# Reading a nanobody interface on a Clostridium ComFB protein

The surface this nanobody covers is mostly helical, a patch of leucine, valine and threonine side chains bordered by charged residues and by a loop carrying a tyrosine and an aspartate. It belongs to a late competence development ComFB family protein from Clostridium.

Target sequence: MSREFLNYSEVIVKNLLDKLLLSYSDICKCEKCKADMMALSLNYVKPRYVVSEKGQLYTKAQTEINHGEMVVITSSVLRAIEVVSANPRHD

Starting nanobody: EVQLVESGGGLVQPGGSLTLSCAASGFTVSDDHMAWYRQAPGKKRELVAFIFIQGETNYMDSVKGRFTISRDNAKNSVYLQMNSLRAEDTAVYYCAAAMDLRKALSWGQGTLVTVSS

Here is the predicted structure of the unmutated complex.
């Protein structure tokens, strides 16, 4: 039975980024730019390491995040979109 | 050209309520994520409330349960309903579209909210 630990903040930031990018029509959304946006965002987001066991961990970690810091995380992702879209590193 | 005009600020007693309005022109408010920011004297501008294009909302912890962000697509406007106001809510409030944040570093005048006895 394999156990993995992961930074649950990566799950949150990925979900926020995908939602936020839906309104942007004139910026690059390639996988390289998305990875840059993810990396930049995560450097300003508190890490949330958890042990992964078939979905149950996400529910507990999600509940703790919902008490906390979604606006702060959203602000970090918005800034990352701004920085990366102004100077994309693709091709 | 995109314009966002904030209104509805004023002087209110602690515990009072205000509704801020943000009238948009040059784009449709339902086509973008929308936000309210505020800036108190001597402090950095901070995100207060956010509404995603899909309708989901986020709030800073200190206003959660007291403030509600909403949009009215028929009036092309965004609102911030502020209840149970406190002295620490005193600030200039600004409306912003998420896409416009890349270039909208020149914020409008905003609308001043003063919470004082």
């Amino acid at each position: 039975m394999s156990r993995e630990f992961l930074n649950y903040s990566e799950v949150i930031v990925k979900n926020l980024l995908d939602k936020l990018l839906l309104s942007y029509s004139d910026i690059c959304k390639c996988e390289k730019c998305k990875a840059d946006m993810m990396a930049l965002s995560l450097n300003y987001v508190k890490p949330r390491y958890v042990v992964s066991e078939k979905g149950q961990l996400y529910t507990k970690a999600q509940t703790e995040i919902n008490h906390g810091e979604m606006v702060v995380i959203t602000s970090s992702v918005l800034r990352a979109i701004e920085v990366v879209s102004a100077n994309p590193r693709h091709d | 050209e995109v314009q966002l005009v904030e209104s509805g600020g004023g002087l209110v007693q602690p515990g009072g309520s205000l509704t801020l309005s943000c009238a948009a022109s040059g784009f449709t408010v339902s086509d973008d994520h929308m936000a309210w920011y505020r800036q108190a004297p001597g402090k950095k501008r901070e995100l207060v409330a956010f509404i995603f294009i899909q309708g989901e909302t986020n709030y800073m912890d200190s206003v959660k349960g007291r403030f509600t962000i909403s949009r009215d697509n028929a009036k092309n406007s965004v609102y911030l309903q502020m209840n149970s106001l406190r002295a620490e809510d005193t600030a200039v409030y600004y409306c912003a579209a998420a896409m416009d944040l890349r270039k909208a570093l020149s914020w409008g005048q905003g609308t001043l909210v003063t919470v004082s006895s």

All structures and binding effects here are computed, not measured. Numbering runs sequentially along each chain, without an antibody scheme.

At the start, the binder's F50 and F52 in CDR2 cover target L16, L20, T74 and L78 between them, with framework L47 alongside on target V71 and T74. CDR1 hydrogen-bonds to the helix carrying target K19, L20 and S23, and binder E56 pairs with target K19. CDR3 lies against target Y24, D26, I27, L78 and E82.

## Step 1: Q to D at position 54, M to D at position 99

Binder Q54 in CDR2 grazes target K19 and L22, while M99 in CDR3 rests on target S23 and Y24. Predicted affinity after these edits is greatly reduced, and the variant has no reliable pose. Exchanging a packed methionine for a charge may be costly, but the edits are not tested apart.

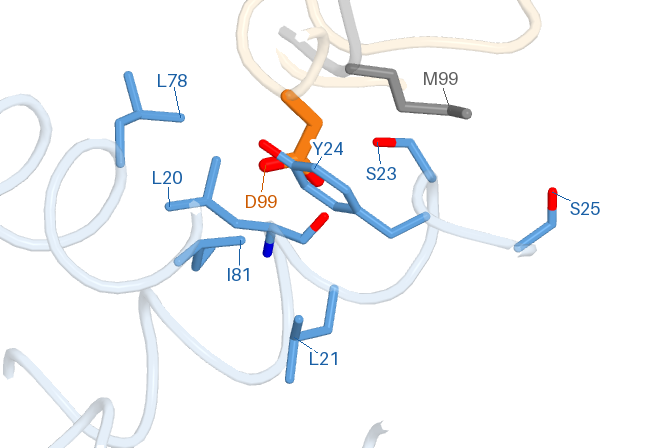
M to D at position 99, laid onto the earlier pose near target S23 and Y24, with the old side chain gray, the new one orange and target residues blue. These views use one predicted model apiece and draw its polar contacts as dashes; the discussion ignores those that don't recur across predictions.

## Step 2: Q to D at position 54, N to L at position 58, A to G at position 98

Along with Q54, this step replaces binder N58, which hydrogen-bonds to target T74, and A98, whose backbone bonds to target Y24. The variant's predicted affinity decreases, and its placement is uncertain. Leucine cannot make asparagine's side-chain bond and glycine may loosen CDR3, so either could contribute.

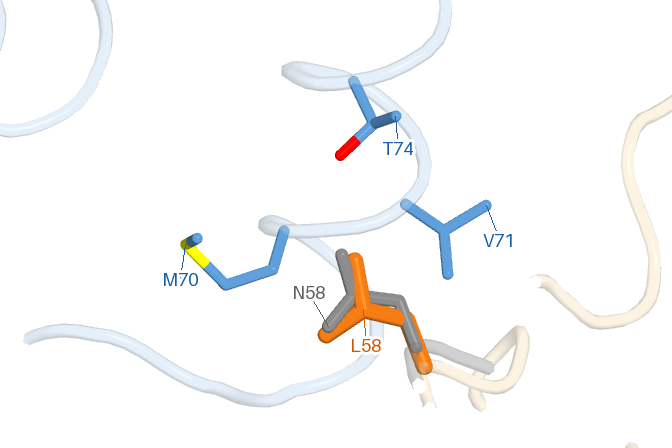
N to L at position 58, beside target M70, V71 and T74.

## Step 3: D to G at position 100

Binder D100 sits in CDR3 with no lasting contact to the target. The edit strengthens predicted binding, and G100 is carried forward in the best design so far. Glycine makes no steady contact either, so the gain looks indirect. It may let the loop bend more comfortably, or it may help by removing a negative charge from a loop that faces target D26 and E82.

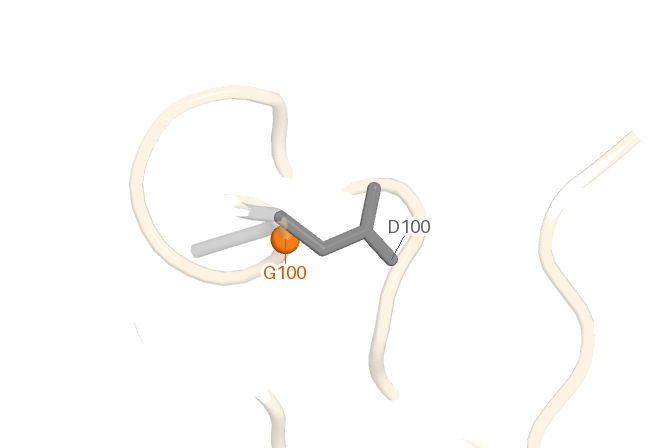
D to G at position 100, with no target residue close enough to draw.

## Step 4: H to L at position 33, M to Y at position 99

Binder H33 in CDR1 hydrogen-bonds to target S23 and the backbone of K19 and L20, while lying against L20 and S23. Binder M99 now only brushes target S23, Y24 and D26. Introducing both edits is expected to lower binding sharply, and no dependable pose emerges. Leucine lacks the imidazole's hydrogen-bonding nitrogens, although the bulky tyrosine could share the blame.

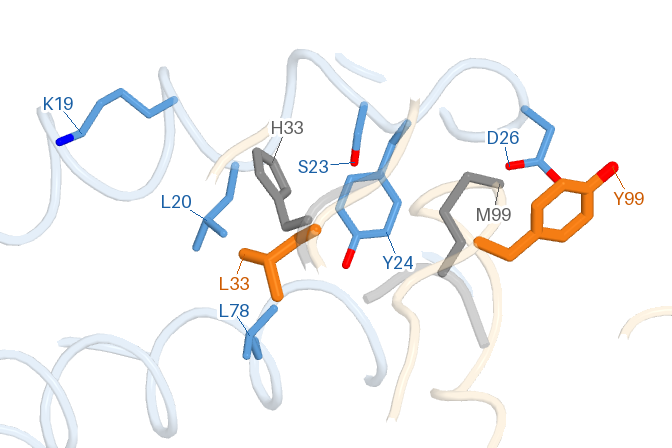
H to L at position 33 and M to Y at position 99, laid onto the earlier pose near target K19, L20, S23 and Y24.

## Step 5: F to N at position 50, I to V at position 53, L to I at position 101

In the binder's CDR2, F50 covers target L20, T74 and L78, and I53 leans on target L22 and S23. In CDR3, L101 lightly touches target L78 and E82. Computed affinity after the three edits is much reduced, with the pose unresolved. A small amide seems a poor substitute for a ring on this nonpolar patch, though its effect is not isolated.

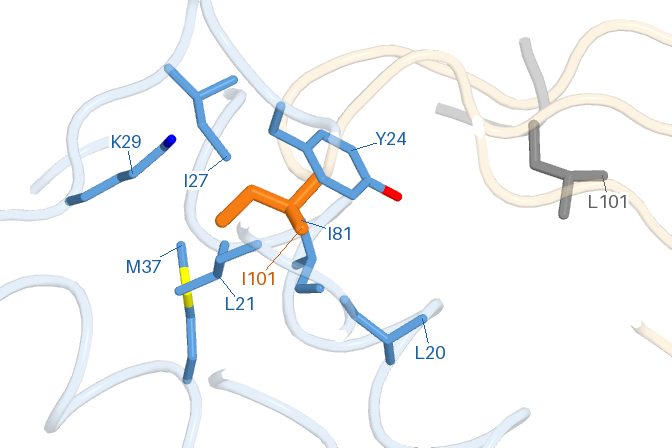
L to I at position 101, laid onto the earlier pose with target Y24, I27 and I81.

## Step 6: L to K at position 101

Here binder L101, with its marginal contact to target L78 and E82, changes alone. The variant's predicted affinity falls steeply, and it cannot be placed with confidence. One might expect lysine to profit from target D26 or E82, but the leucine apparently matters more than its contacts suggest.

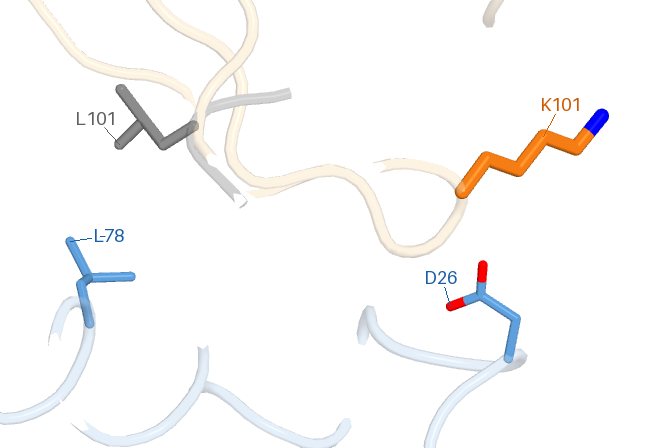
L to K at position 101, laid onto the earlier pose near target D26 and L78.

## Step 7: H to V at position 33

The only residue replaced is binder H33, the partner of target K19, L20 and S23. The edit greatly weakens modelled binding and leaves no trustworthy pose. Valine is short and nonpolar, so, like leucine in step 4, it probably cannot stand in for a ring that both packs against the helix and bonds to its backbone.

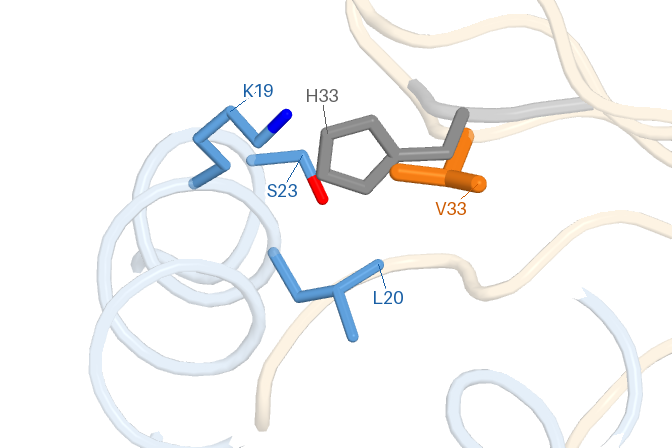
H to V at position 33, laid onto the earlier pose by target K19, L20 and S23.

## Step 8: L to R at position 101

Arginine puts a long, positive side chain where binder L101 skims target L78 and E82. Introducing it is predicted to lower binding severely, and the complex is poorly defined. Together with the lysine result, this suggests that the neighbouring target acids do not compensate for losing leucine.

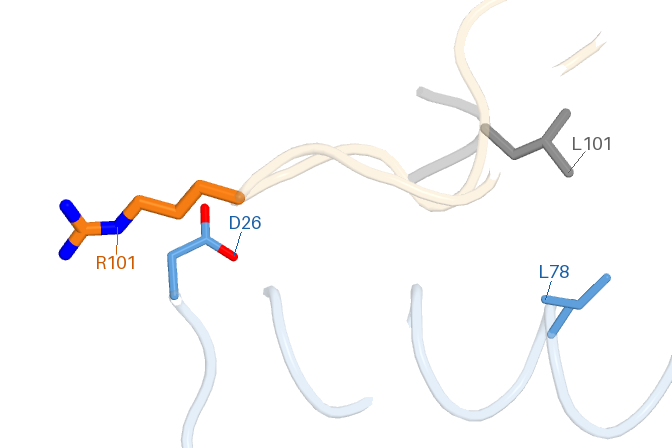
L to R at position 101, overlaid on the earlier pose with target D26 and L78.

## Step 9: L to N at position 101

Asparagine is neutral and close in size to binder L101, at the fringe of target L78 and E82. Predicted affinity after this edit is greatly reduced, again without a settled pose. Charge and length therefore cannot be the whole explanation. All three single replacements are polar, so leucine's hydrophobicity may help seat or shape CDR3.

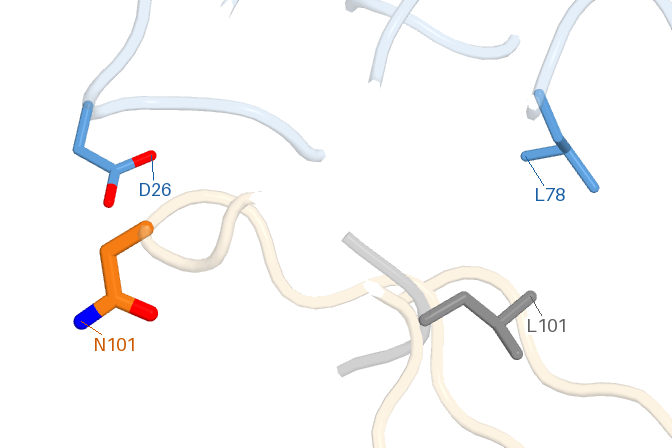
L to N at position 101, overlaid on the earlier pose beside target D26 and L78.

## Step 10: D to P at position 31, F to R at position 50, R to Q at position 102

Binder D31 in CDR1 just reaches target S23, and F50 covers target L20, T74 and L78. Binder R102 in CDR3 lies on target Y24 and I27 and forms a salt bridge with D26. The variant's computed affinity drops heavily, and no clear pose is found. A charge on the nonpolar patch, a lost salt bridge and a constrained CDR1 are all plausible causes.

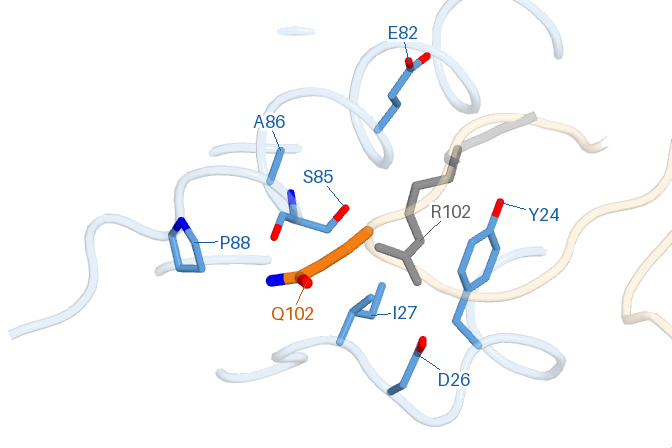
R to Q at position 102, laid onto the earlier pose near target Y24, D26 and I27.

## Step 11: Q to D at position 54, L to K at position 101

Both binder residues make only glancing contacts, Q54 with target K19 and L22, and L101 with target L78 and E82. The pair greatly weakens predicted binding, leaving the pose in doubt. Lysine alone does much the same in step 6, so D54 apparently cannot offset it.

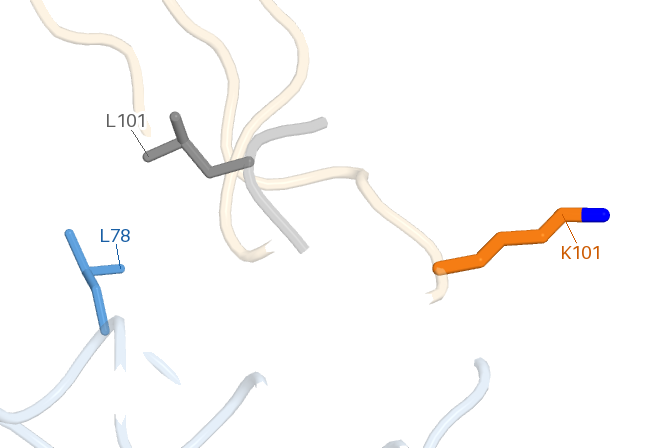
L to K at position 101, laid onto the earlier pose next to target L78.

## Step 12: Q to D at position 54, L to K at position 101, K to R at position 103

This step repeats the previous pair and also changes binder K103, a CDR3 residue with no persistent target contact. Introducing all three is expected to lower binding relative to the best design so far, still that of step 3.

This time there is a pose to inspect. Binder D54 forms a salt bridge with target K19, K101 grazes target D26, and R103 lies on target S85 and A86. The hydrogen bonds from binder D32 to target S23 and binder N58 to target T74 disappear, as does the packing of binder R102 on target Y24. The predicted loss is milder than in step 11, which differs only at position 103, so arginine seems helpful in this setting.

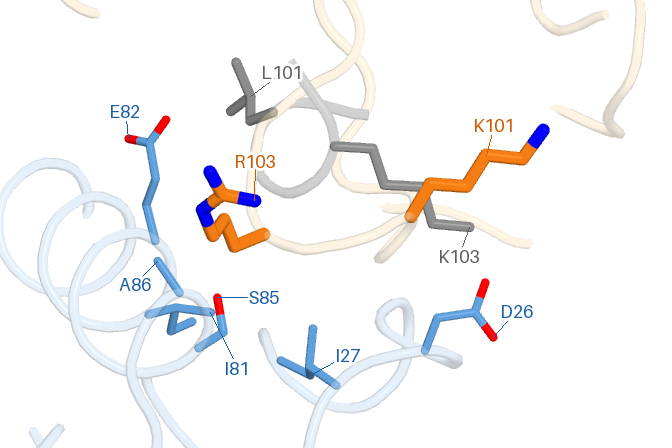
K to R at position 103 and L to K at position 101, with the old binder laid onto the new pose near target D26, S85 and A86.

## Step 13: Q to D at position 54, M to D at position 99, K to R at position 103

With binder L101 in place, the edits fall on three loosely engaged residues: Q54 near target K19 and L22, M99 near target S23, Y24 and D26, and the unpartnered K103. Predicted affinity after these edits is improved, and all three enter the best design so far.

Binder D54 pairs with target K19, while D99 rests on target Y24 and hydrogen-bonds to the side chain and backbone of S25. Binder R103 brushes that serine, and R102 trades its salt bridge with target D26 for a bond to the target S25 backbone. Binder I53 loses its packing on target S23, and A98 its backbone bond to target Y24. The new polar contacts may outweigh these losses. The same two aspartates fare badly in step 1, without G100 and R103, so their value seems to depend on the rest of CDR3.

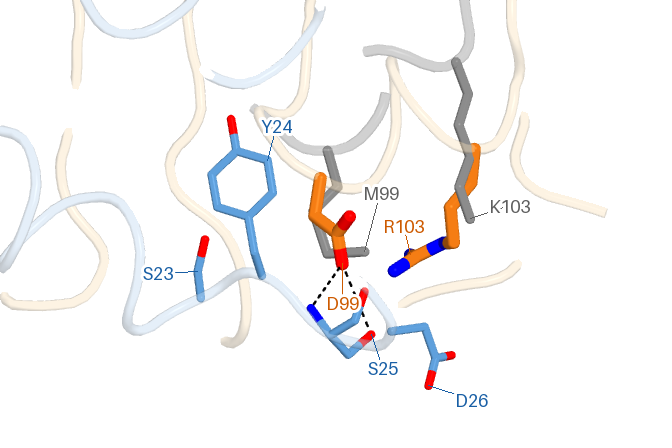
M to D at position 99 and K to R at position 103, beside target Y24, S25 and D26.

## Step 14: D to H at position 32, A to V at position 98, R to K at position 103

Binder D32 in CDR1 hydrogen-bonds to target S23, A98 sits against target Y24, and R103 just reaches target S25. The variant's predicted affinity decreases.

Binder H32 hardly meets target S23, although V98 bonds to that serine through its backbone and packs against it and target Y24. Binder K103 lies on target I27, and I53 regains target S23. Meanwhile binder H33 loses its bond to target S23, and D99 loses its hold on target Y24 and the S25 backbone. The branched valine may displace its neighbours, but giving up R103 could also matter.

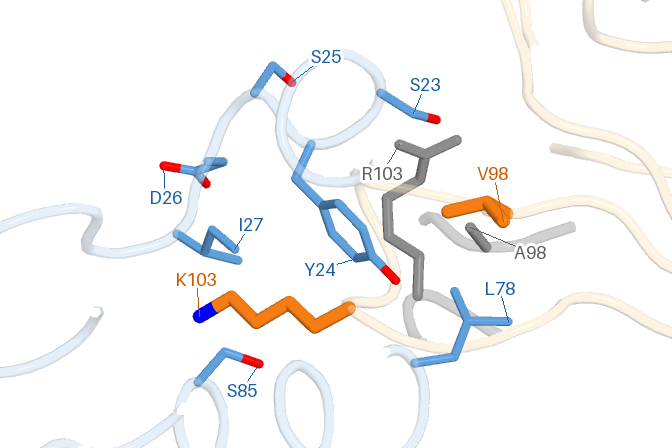
A to V at position 98 and R to K at position 103, near target S23, Y24, S25 and I27.

## Step 15: D to H at position 32, D to M at position 99

In the step 13 design, binder D32 bonds to target S23, and D99 engages target Y24 and S25. Replacing both strengthens predicted binding by a large margin, making this the best design so far.

Binder H32 now hydrogen-bonds to both the backbone and side chain of target S23. Binder H33 bonds to that serine through its backbone instead of its side chain, and I53 settles on target L22 and S23. Binder M99 only skims target S23 and Y24, while L47 loses target S75 and F50 loses target L78. A better fit around target S23 may explain the gain, as may shedding two negative charges near the loop carrying target D26. Neither edit can take sole credit, and step 14 shows that H32 does not always make these bonds.

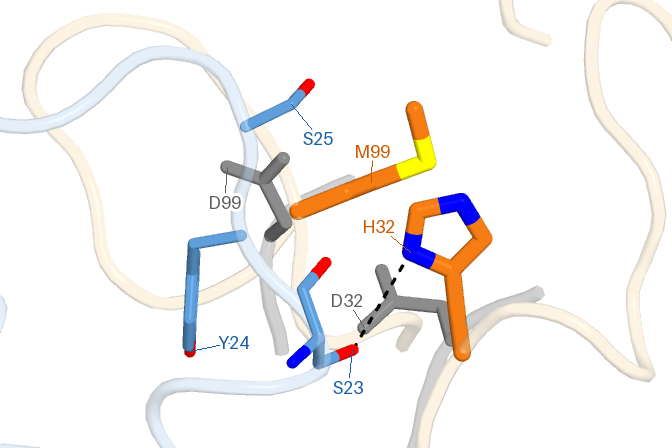
D to M at position 99 and D to H at position 32, with target S23, Y24 and S25.

## Step 16: F to W at position 50, N to V at position 58

Binder F50 now rests on target L20 and T74, and N58 hydrogen-bonds to target H67. Introducing these edits is predicted to lower binding drastically. The nanobody takes a different pose, with its W50 on target L57 and its V58 on target Y58. The larger ring may not fit the original site, and valine cannot keep the side-chain hydrogen bond.

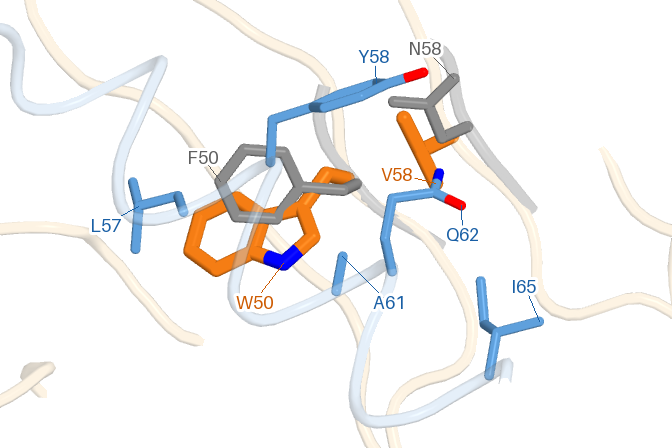
N to V at position 58 and F to W at position 50, with the old binder laid onto the new pose by target L57 and Y58.

## Step 17: F to Y at position 50, A to G at position 98

Binder F50 lies on target L20 and T74, while A98 packs against target Y24 and bonds through its backbone to target S23. Modelled affinity after these edits is greatly reduced, with no convincing pose. Tyrosine may bury an unsatisfied hydroxyl, and glycine removes a methyl group while freeing the backbone. The two effects cannot be separated here.

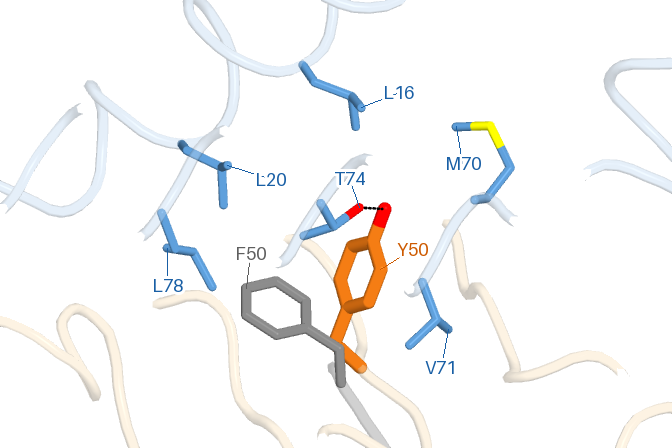
F to Y at position 50, among target L16, L20, T74 and L78.

## The final design and what the target wants

The best design overall comes from step 15 and is predicted to bind far better than the start. It carries D to H at position 32, Q to D at position 54, D to G at position 100 and K to R at position 103.

Final nanobody: EVQLVESGGGLVQPGGSLTLSCAASGFTVSDHHMAWYRQAPGKKRELVAFIFIDGETNYMDSVKGRFTISRDNAKNSVYLQMNSLRAEDTAVYYCAAAMGLRRALSWGQGTLVTVSS

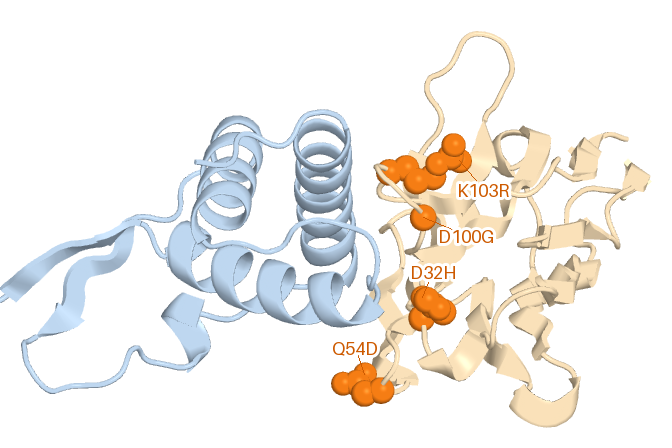
The whole final complex, with the target pale blue, the binder pale orange and the side chains that differ from the start as orange spheres.

The predictions favor a binder that grips the helix end from target K19 to S23. Histidines at binder positions 32 and 33 supply hydrogen bonds, F52 and I53 supply packing, and the acidic D54 and E56 pair with target K19. On the adjoining nonpolar surface, they favor binder F50 over target L20 and T74, with L47 on target V71 and T74. Binder T57, N58, Y59 and D61 line that edge with hydrogen bonds to target H67 and G68.

In CDR3, the predictions favor alanine at position 98 against target Y24, followed by M99, a flexible G100 and a hydrophobic L101, which ends up against target D26. Binder R102 lies on target S85 and A86, and the small A104 fits against target L78, I81 and E82 while its backbone bonds to target Y24 and E82. Binder R103 is retained, though it has no clear final contact.

The clearest things to avoid are an aliphatic side chain at binder position 33 and a polar or positive one at 101. Every variant that replaces binder F50, N58 or A98 also loses predicted affinity, though always alongside other edits. Light contact is no licence to edit freely, since positions 100 and 101 both shift predicted binding while touching the target little or not at all.